# Changing a nanobody against small nuclear ribonucleoprotein F

The target is small nuclear ribonucleoprotein F: QSLPLNPKPFLNGLTGKPVMVKLKWGMEYKGYLVSVDGYMNMQLANTEEYIDGALSGHLGEVLIRCNNVLYIRGVEEEEEDGEMRE

The starting nanobody, numbered sequentially like the target, is: QVQLQESGGGLVQPGGSLRLSCAASGDIGDNYNVGWYRQAPGHQRELVAVKNLDGSEKYTESVKGRFTISRDNARKMVYLQMNSLKPEDTAVYYCNAIIFRISGGVLYFYDYWGQGTQVTVSS

Backbone model:
């Protein structure tokens, strides 16, 4: 159980990178983290919406309000295609 | 675990003032967003005021200039000073906190709510 922390350094490290944001309501948004404001609201670009793991739409730029967020993580590249890795 | 408990509600005449307090207990640390929300009968819960980690504040339009959110990190207290109260401010007021944790490379957002304190503005 980690102590509560200041989220800003973590979010700054993700700015400009692909992320996945899970909302409390079940949908997920995958896109590039463009900016984070002082309220911890997040702007994503090239955003795809997923519902129950299935792509449900392409939304372009999306503003995600902090109070709707369950978590955010970076998206690694990688996939499980095992072939290249470079 | 984090718990929040509001106090300071009551009955007040129009034009009066109240100061709501919210005591936080448990492992909340110093890095959390705080806010006050309110809910009147027949209405959805609405934002009243929020104070974020960077110190920025936001107020709903109907309370600007009359209400002030503040916090005392050493005492783990959050306050809402309410001046020039109007009958339309009658509601149950809830304290809210959002804290942030990292686990496994993932940043999690956790909401906590108090049970509410009644504010009634009536002549």
């Amino acid at each position: 159980q980690s102590l509560p922390l200041n989220p800003k350094p973590f979010l700054n490290g993700l700015t400009g990178k692909p992320v996945m944001v899970k909302l409390k309501w079940g949908m997920e948004y995958k896109g590039y983290l463009v900016s984070v404001d002082g309220y911890m609201n997040m702007q994503l670009a090239n955003t795809e919406e997923y519902i129950d793991g299935a792509l449900s739409g392409h939304l372009g730029e999306v503003l995600i309000r902090c109070n709707n967020v369950l978590y955010i993580r970076g998206v690694e590249e990688e996939e499980e295609d095992g072939e290249m890795r470079e | 675990q984090v718990q929040l408990q509001e106090s300071g509600g009551g009955l007040v005449q129009p034009g009066g003032s109240l100061r709501l307090s919210c005591a936080a207990s448990g492992d909340i640390g110093d890095n959390y967003n705080v806010g006050w929300y309110r809910q009147a009968p027949g209405h959805q819960r609405e934002l009243v005021a929020v104070k974020n980690l960077d110190g920025s504040e936001k107020y709903t339009e109907s309370v600007k200039g009359r209400f002030t959110i503040s916090r005392d990190n050493a005492r783990k207290m959050v306050y809402l000073q309410m001046n020039s109260l109007k009958p339309e401010d009658t509601a149950v007021y809830y304290c809210n906190a959002i804290i942030f944790r990292i686990s496994g490379g993932v940043l999690y957002f956790y909401d906590y709510w108090g049970q509410g304190t009644q504010v009634t503005v009536s002549s």

All structures and binding outcomes here come from computer prediction, not from measurement.

Round 1. The binder changes Ile99 to Val and Asp111 to Glu, both in CDR3. The predicted effect is to improve binding over the starting design. Val99 still touches target Pro4, while Glu111 keeps the salt bridge to target Lys24 and now also lies against that residue. Its longer side chain may help, but the changes are not tested separately. This variant becomes the reference, the design on which further changes are made.

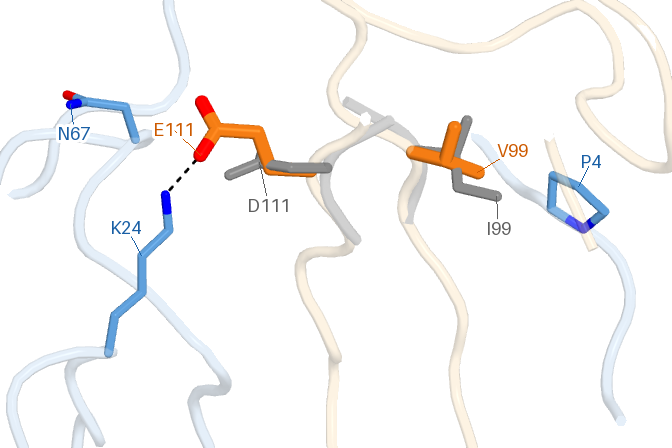
Ile99 to Val and Asp111 to Glu near target Pro4 and Lys24, with old side chains gray, new ones orange and target residues blue. Only one of the repeated predictions is pictured each time, with dashes for its possible hydrogen bonds; only those that persist from model to model count as bonds in the text.

Round 2. CDR3 changes Phe100 to Arg and Arg101 to Val. The variant is predicted to associate far less readily than the reference, and it finds no reliable binding position. Phe100 had rested against target Pro7, Met40 and Cys66, and Arg101 had hydrogen bonded to the backbone of target Ser2. A charge probably suits that nonpolar patch poorly, and valine has no side-chain donor, so either change could be responsible.

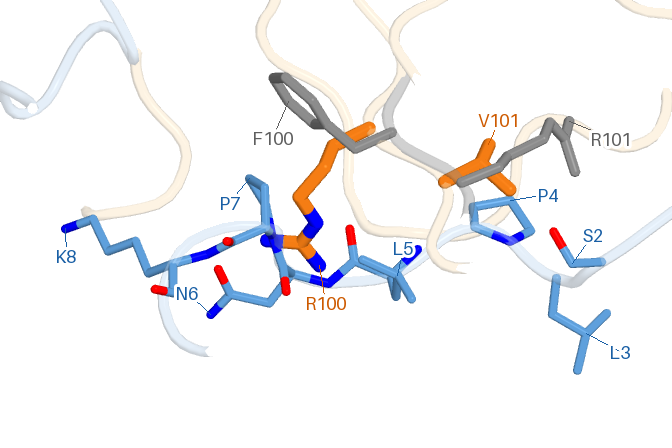
Phe100 to Arg and Arg101 to Val, laid onto the reference pose beside target Ser2 through Lys8.

Round 3. CDR3 changes Leu107 to Asn and Tyr110 to Trp. For predicted binding, the pair is very harmful, leaving the placement of the nanobody uncertain. In the reference, Leu107 sits among target Pro7, Phe10, Leu11 and Ile72, whereas Tyr110 has no consistent target contact. Putting a polar amide into that oily pocket is the likelier cause, although the tryptophan cannot be excluded.

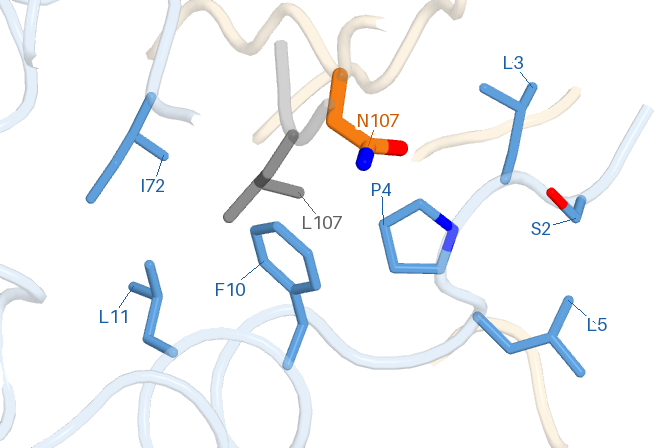
Leu107 to Asn, with target Phe10, Leu11 and Ile72 among the residues drawn.

Round 4. CDR3 changes Gly105 to Met and Leu107 to Lys. The model suggests that this strongly disfavors complex formation, and it gives no dependable arrangement of the two proteins. Gly105 had only grazed target Phe10 and Arg73. Lysine would bring a charge into the nonpolar pocket around Leu107, which is usually costly, and replacing glycine may also restrict the loop's shape.

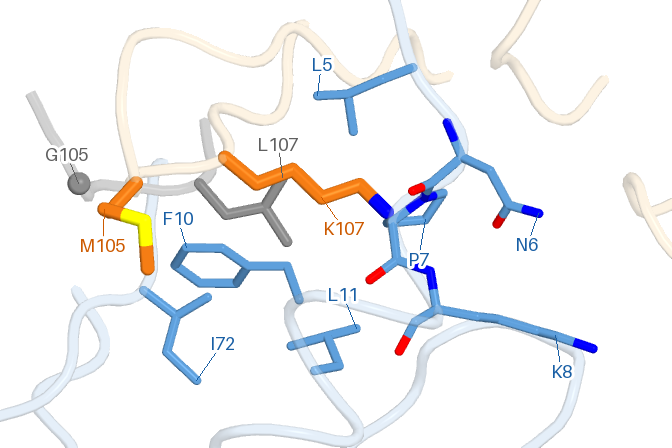
Gly105 to Met and Leu107 to Lys, overlaid on the reference pose near target Pro7, Phe10, Leu11 and Ile72.

Round 5. CDR1 changes Val34 to Ala. What this does to predicted binding is improve it. Neither side chain steadily contacts the target, so the effect is probably indirect. Binder Asn31 trades its contacts with target Leu5 and Asn6 for a hydrogen bond to the Leu5 backbone and contact with Pro7. Binder Phe109 reaches target Met40, while Val99 leaves target Pro4. The smaller residue may let the loops settle differently, and Ala34 joins the reference.

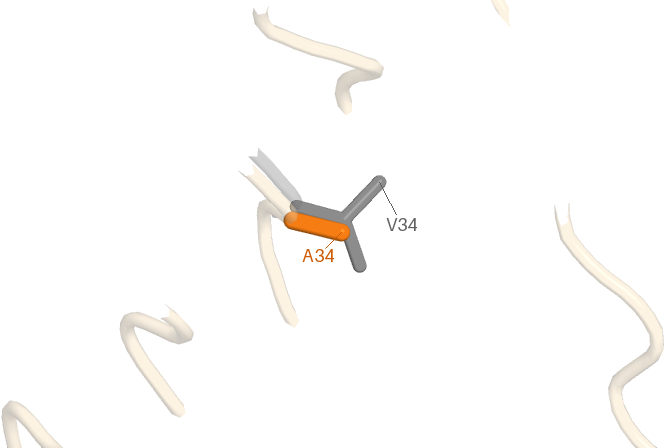
Val34 to Ala, with no target residue close enough to be drawn.

Round 6. CDR3 changes Gly104 to Ile. The variant is expected to associate about as readily as the reference. Glycine only brushes target Gln1, and isoleucine finds no lasting partner. Added hydrophobic bulk seems to offer little when it has no surface to cover, and Gly104 stays.

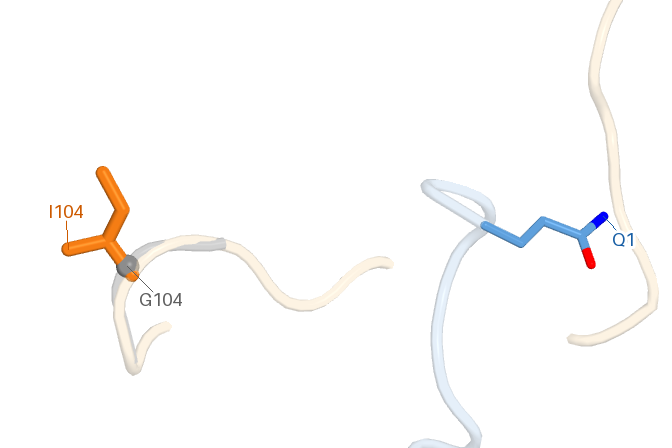
Gly104 to Ile near target Gln1.

Round 7. CDR3 changes Val106 to Thr and Leu107 to Tyr. For binding to the target, the pair is computed to be very harmful. Thr106 keeps valine's contacts with target Tyr71 and Arg73. Tyr107 retains the backbone hydrogen bond to target Ile72 and still touches Phe10, but it loses leucine's fit against Pro7, Leu11 and Ile72. This points to a ring that suits the pocket poorly, though the threonine may contribute.

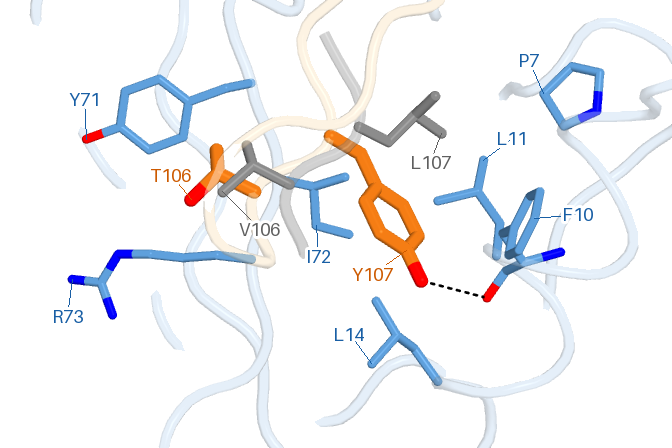
Val106 to Thr and Leu107 to Tyr beside target Phe10, Leu11, Tyr71, Ile72 and Arg73.

Round 8. CDR3 changes Leu107 to Trp alone. The prediction is that this greatly disfavors complex formation. Tryptophan touches target Leu5, Asn6, Pro7 and Phe10 and keeps the backbone bond to Ile72, but no longer nestles against Leu11 and Ile72. Binder Phe109 gains target Met42 and Ile72 without rescuing the result. Hydrophobicity is apparently not enough, as the large ring seems unable to sit where leucine does.

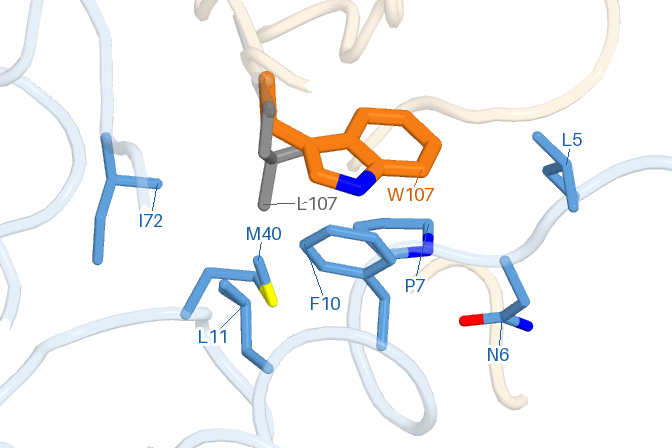
Leu107 to Trp among target Leu5, Asn6, Pro7, Phe10, Leu11 and Ile72.

Round 9. The binder changes Asn33 to Leu in CDR1 and Leu53 to Val in CDR2. Together they do essentially nothing to predicted binding. Leu33 replaces a hydrogen bond to the backbone of target Tyr39 with nonpolar contact to Tyr39 and Met40. The shorter Val53 loses target Pro7 and only skims Asn6, and binder Asn31 returns to its earlier contacts. Gains and losses may cancel, and the reference stands.

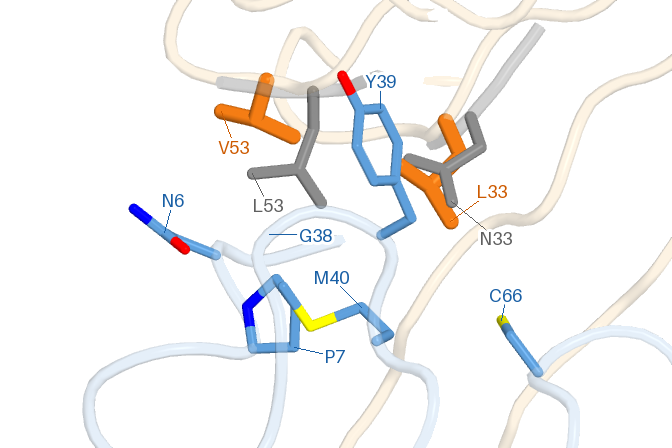
Asn33 to Leu and Leu53 to Val near target Asn6, Pro7, Tyr39 and Met40.

Round 10. CDR3 changes Leu107 to Val. In the model, this variant associates about as readily as the reference. Valine gives up target Pro7 but holds Phe10, Leu11 and Ile72, including the backbone bond, and binder Phe109 gains target Met42. Compared with tryptophan, this suggests that a compact aliphatic group against Leu11 and Ile72 matters more than reaching Pro7. Leu107 is retained.

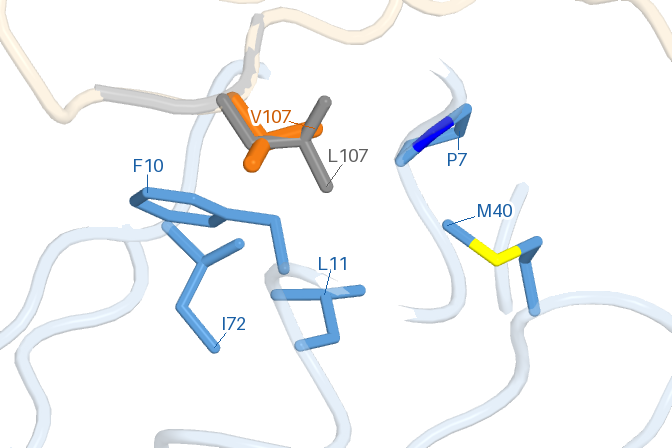
Leu107 to Val beside target Pro7, Phe10, Leu11 and Ile72.

Round 11. CDR3 changes Leu107 to Pro and Phe109 to Trp. The pair is severely harmful to predicted binding, and no trustworthy complex emerges. In the reference, these residues pair their backbones with target Ile72 and Leu70, and Phe109 covers target Met40, Cys66, Val69 and Leu70. Proline lacks a backbone NH and may disrupt this strand pairing, while tryptophan may crowd the site. Their effects cannot be separated.

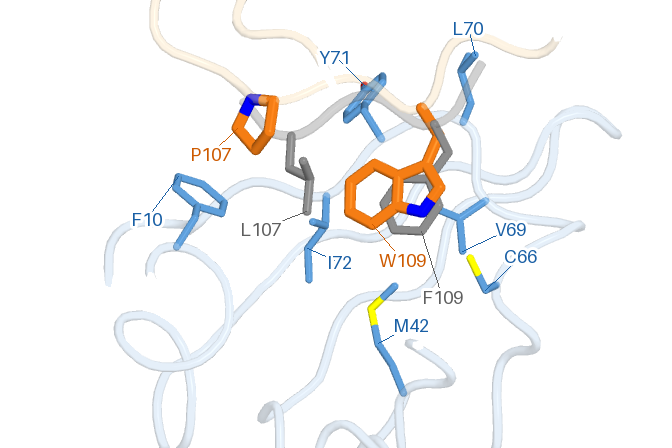
Leu107 to Pro and Phe109 to Trp near target Phe10, Cys66 and Val69 through Ile72.

Round 12. CDR2 changes Ser56 to Ala. By prediction, this favors complex formation. Serine has no steady target contact and alanine only just meets target Tyr39, but their neighbors gain partners. Binder Asn52 hydrogen bonds to the backbone of target Gly38, and Asp54 lies against target Lys8 in a salt bridge, while Phe100 loses target Cys66. A small adjustment of CDR2 is a plausible explanation, and Ala56 is carried forward.

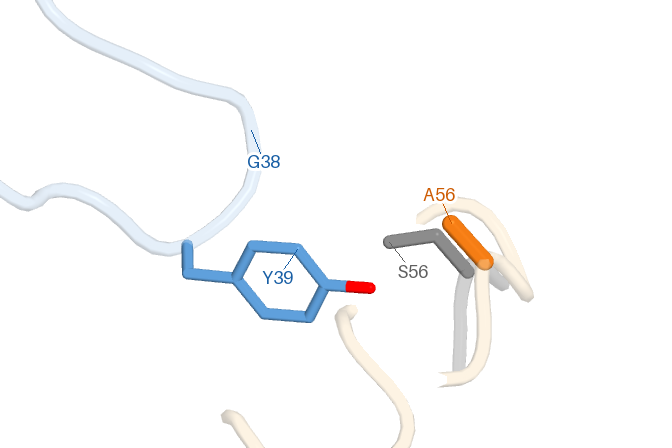
Ser56 to Ala near target Gly38 and Tyr39.

Round 13. CDR3 changes Ser103 to Thr. Its computed effect on binding is essentially nil. Neither residue keeps hold of the target, so the extra methyl group presumably has nothing to engage. The reference keeps serine.

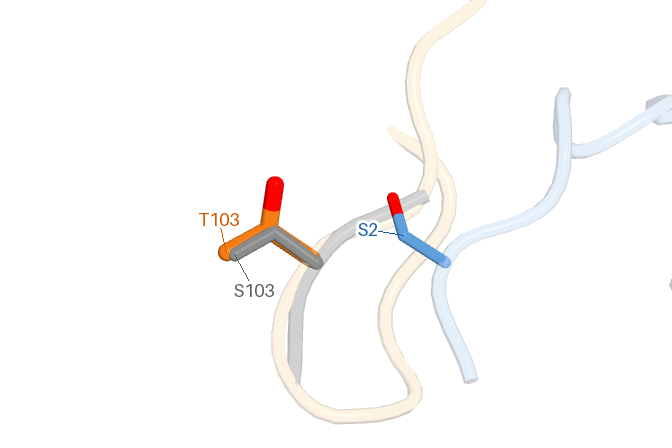
Ser103 to Thr near target Ser2.

Round 14. CDR2 changes Asp54 to Glu. The variant is predicted to associate about as readily as the reference. The longer glutamate preserves the charge but loses the salt bridge and makes only glancing contact with target Lys8. That bridge therefore seems dispensable and is unlikely to explain round 12 by itself. Asp54 remains.

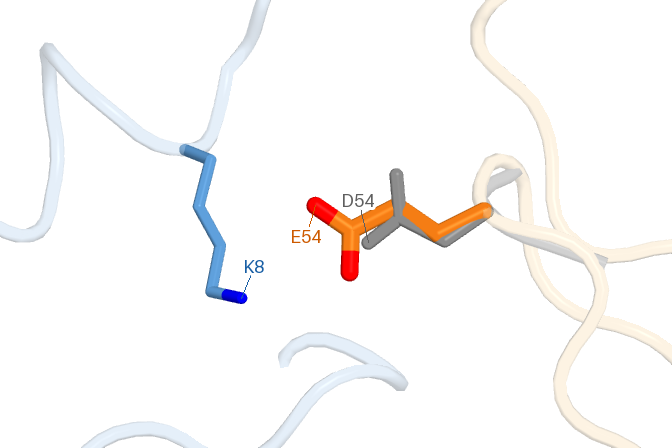
Asp54 to Glu beside target Lys8.

Round 15. The binder changes Asp54 to Glu again, now with Ile102 to Val in CDR3. For modelled binding, the pair is inconsequential. Glu54 has no stable target contact, and the shorter Val102 releases target Leu5 while keeping Phe10. Slight trimming at this position appears tolerable, but neither change is adopted.

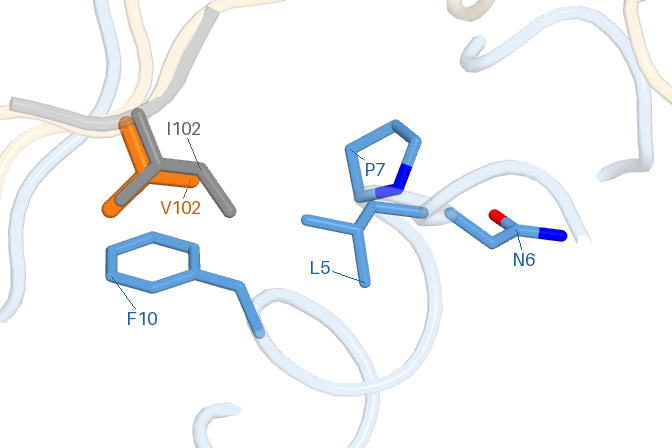
Ile102 to Val near target Leu5 and Phe10.

Round 16. CDR2 changes Glu57 to Asp. This is expected to disfavor complex formation. Both residues make only marginal contact with target Tyr39, and elsewhere binder Phe100 regains target Cys66. These contacts do not explain the decline. Glu57 stays.

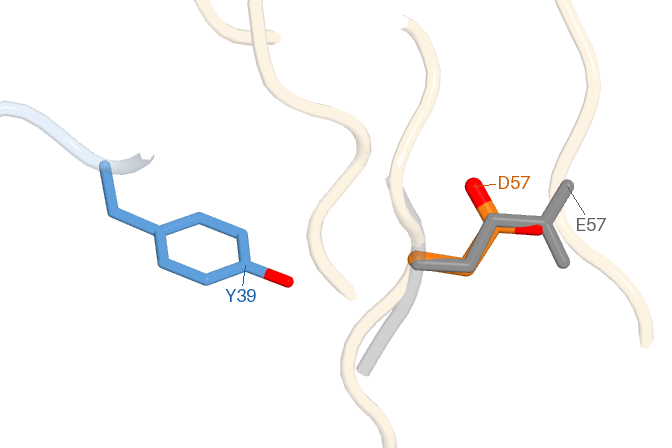
Glu57 to Asp beside target Tyr39.

Round 17. CDR1 changes Asn33 to Met. What this does to predicted binding is next to nothing. Like leucine earlier, methionine gives up the hydrogen bond to the target Tyr39 backbone and lies against Tyr39 and Met40. Binder Asn31 again loses its bond to the target Leu5 backbone. Nonpolar contact seems to compensate for the lost polar interactions without exceeding them, and Asn33 is kept.

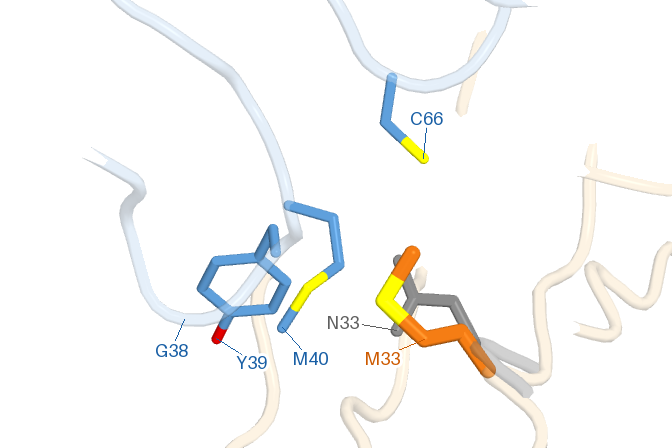
Asn33 to Met near target Tyr39 and Met40.

Round 18. The binder changes Ala56 to Ser and Glu111 to Asp, restoring the starting residues. The variant is predicted to associate less readily than the reference. Ser56 still grazes target Tyr39, and Asp111 keeps both its contact and its salt bridge with target Lys24. Binder Asp54 sits less closely against target Lys8, while Phe100 regains target Cys66. The decline agrees with rounds 1 and 12, but cannot be assigned to either reversal.

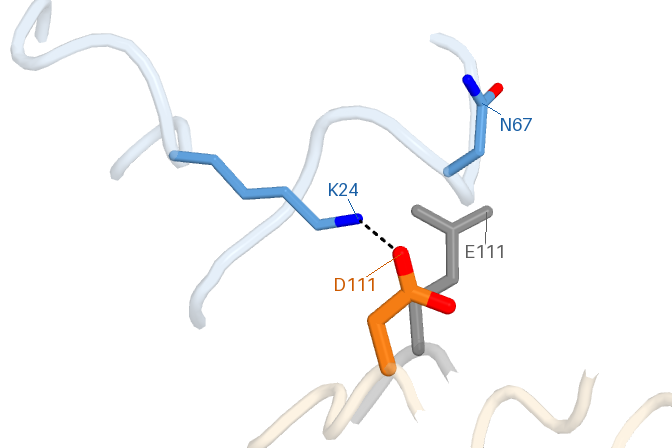
Glu111 to Asp near target Lys24 and Asn67.

The best design is the reference from round 12, which carries Val34 to Ala, Ser56 to Ala, Ile99 to Val and Asp111 to Glu. Its interface is modelled with confidence, and it is predicted to bind far better than the starting nanobody.

Its sequence is: QVQLQESGGGLVQPGGSLRLSCAASGDIGDNYNAGWYRQAPGHQRELVAVKNLDGAEKYTESVKGRFTISRDNARKMVYLQMNSLKPEDTAVYYCNAIVFRISGGVLYFYEYWGQGTQVTVSS

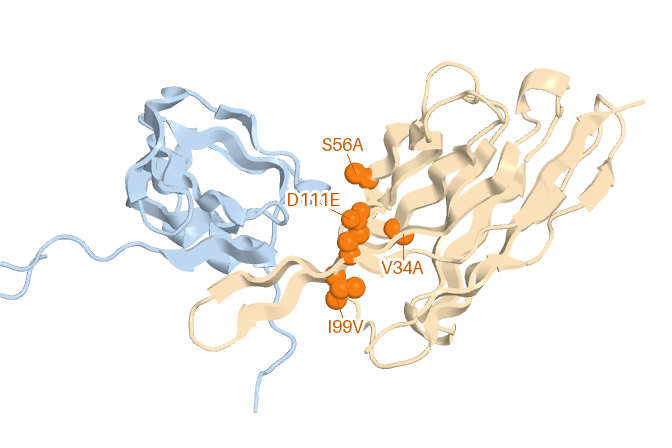
The whole final complex, with the target pale blue, the binder pale orange and the side chains that differ from the start as orange spheres.

For this target, the predictions favor a CDR3 that pairs its backbone with the strand at target Leu70 and Ile72 and covers the nonpolar surface alongside. Binder position 107 does best with a compact aliphatic residue, leucine or valine, against target Phe10, Leu11 and Ile72. Tryptophan there greatly weakens predicted binding, as does each pair of changes that introduces Asn, Lys, Tyr or Pro. Binder Phe100, against target Pro7 and Met40, and Phe109, against target Met40, Cys66, Val69 and Leu70, are worth preserving, although each was replaced only alongside another change.

Around that core, the favored binder has an acidic residue at 111 facing target Lys24, preferably glutamate on the evidence of paired changes. It keeps Glu57 rather than aspartate and has alanine at 34 and 56, which probably helps neighboring residues meet target Leu5, Pro7 and Gly38. The substitutions tried at binder positions 33, 53, 54, 102, 103 and 104 make little predicted difference. Above all, the predictions favor keeping charge, polar groups and large rings out of the pocket at binder position 107 and leaving the backbone pairing intact.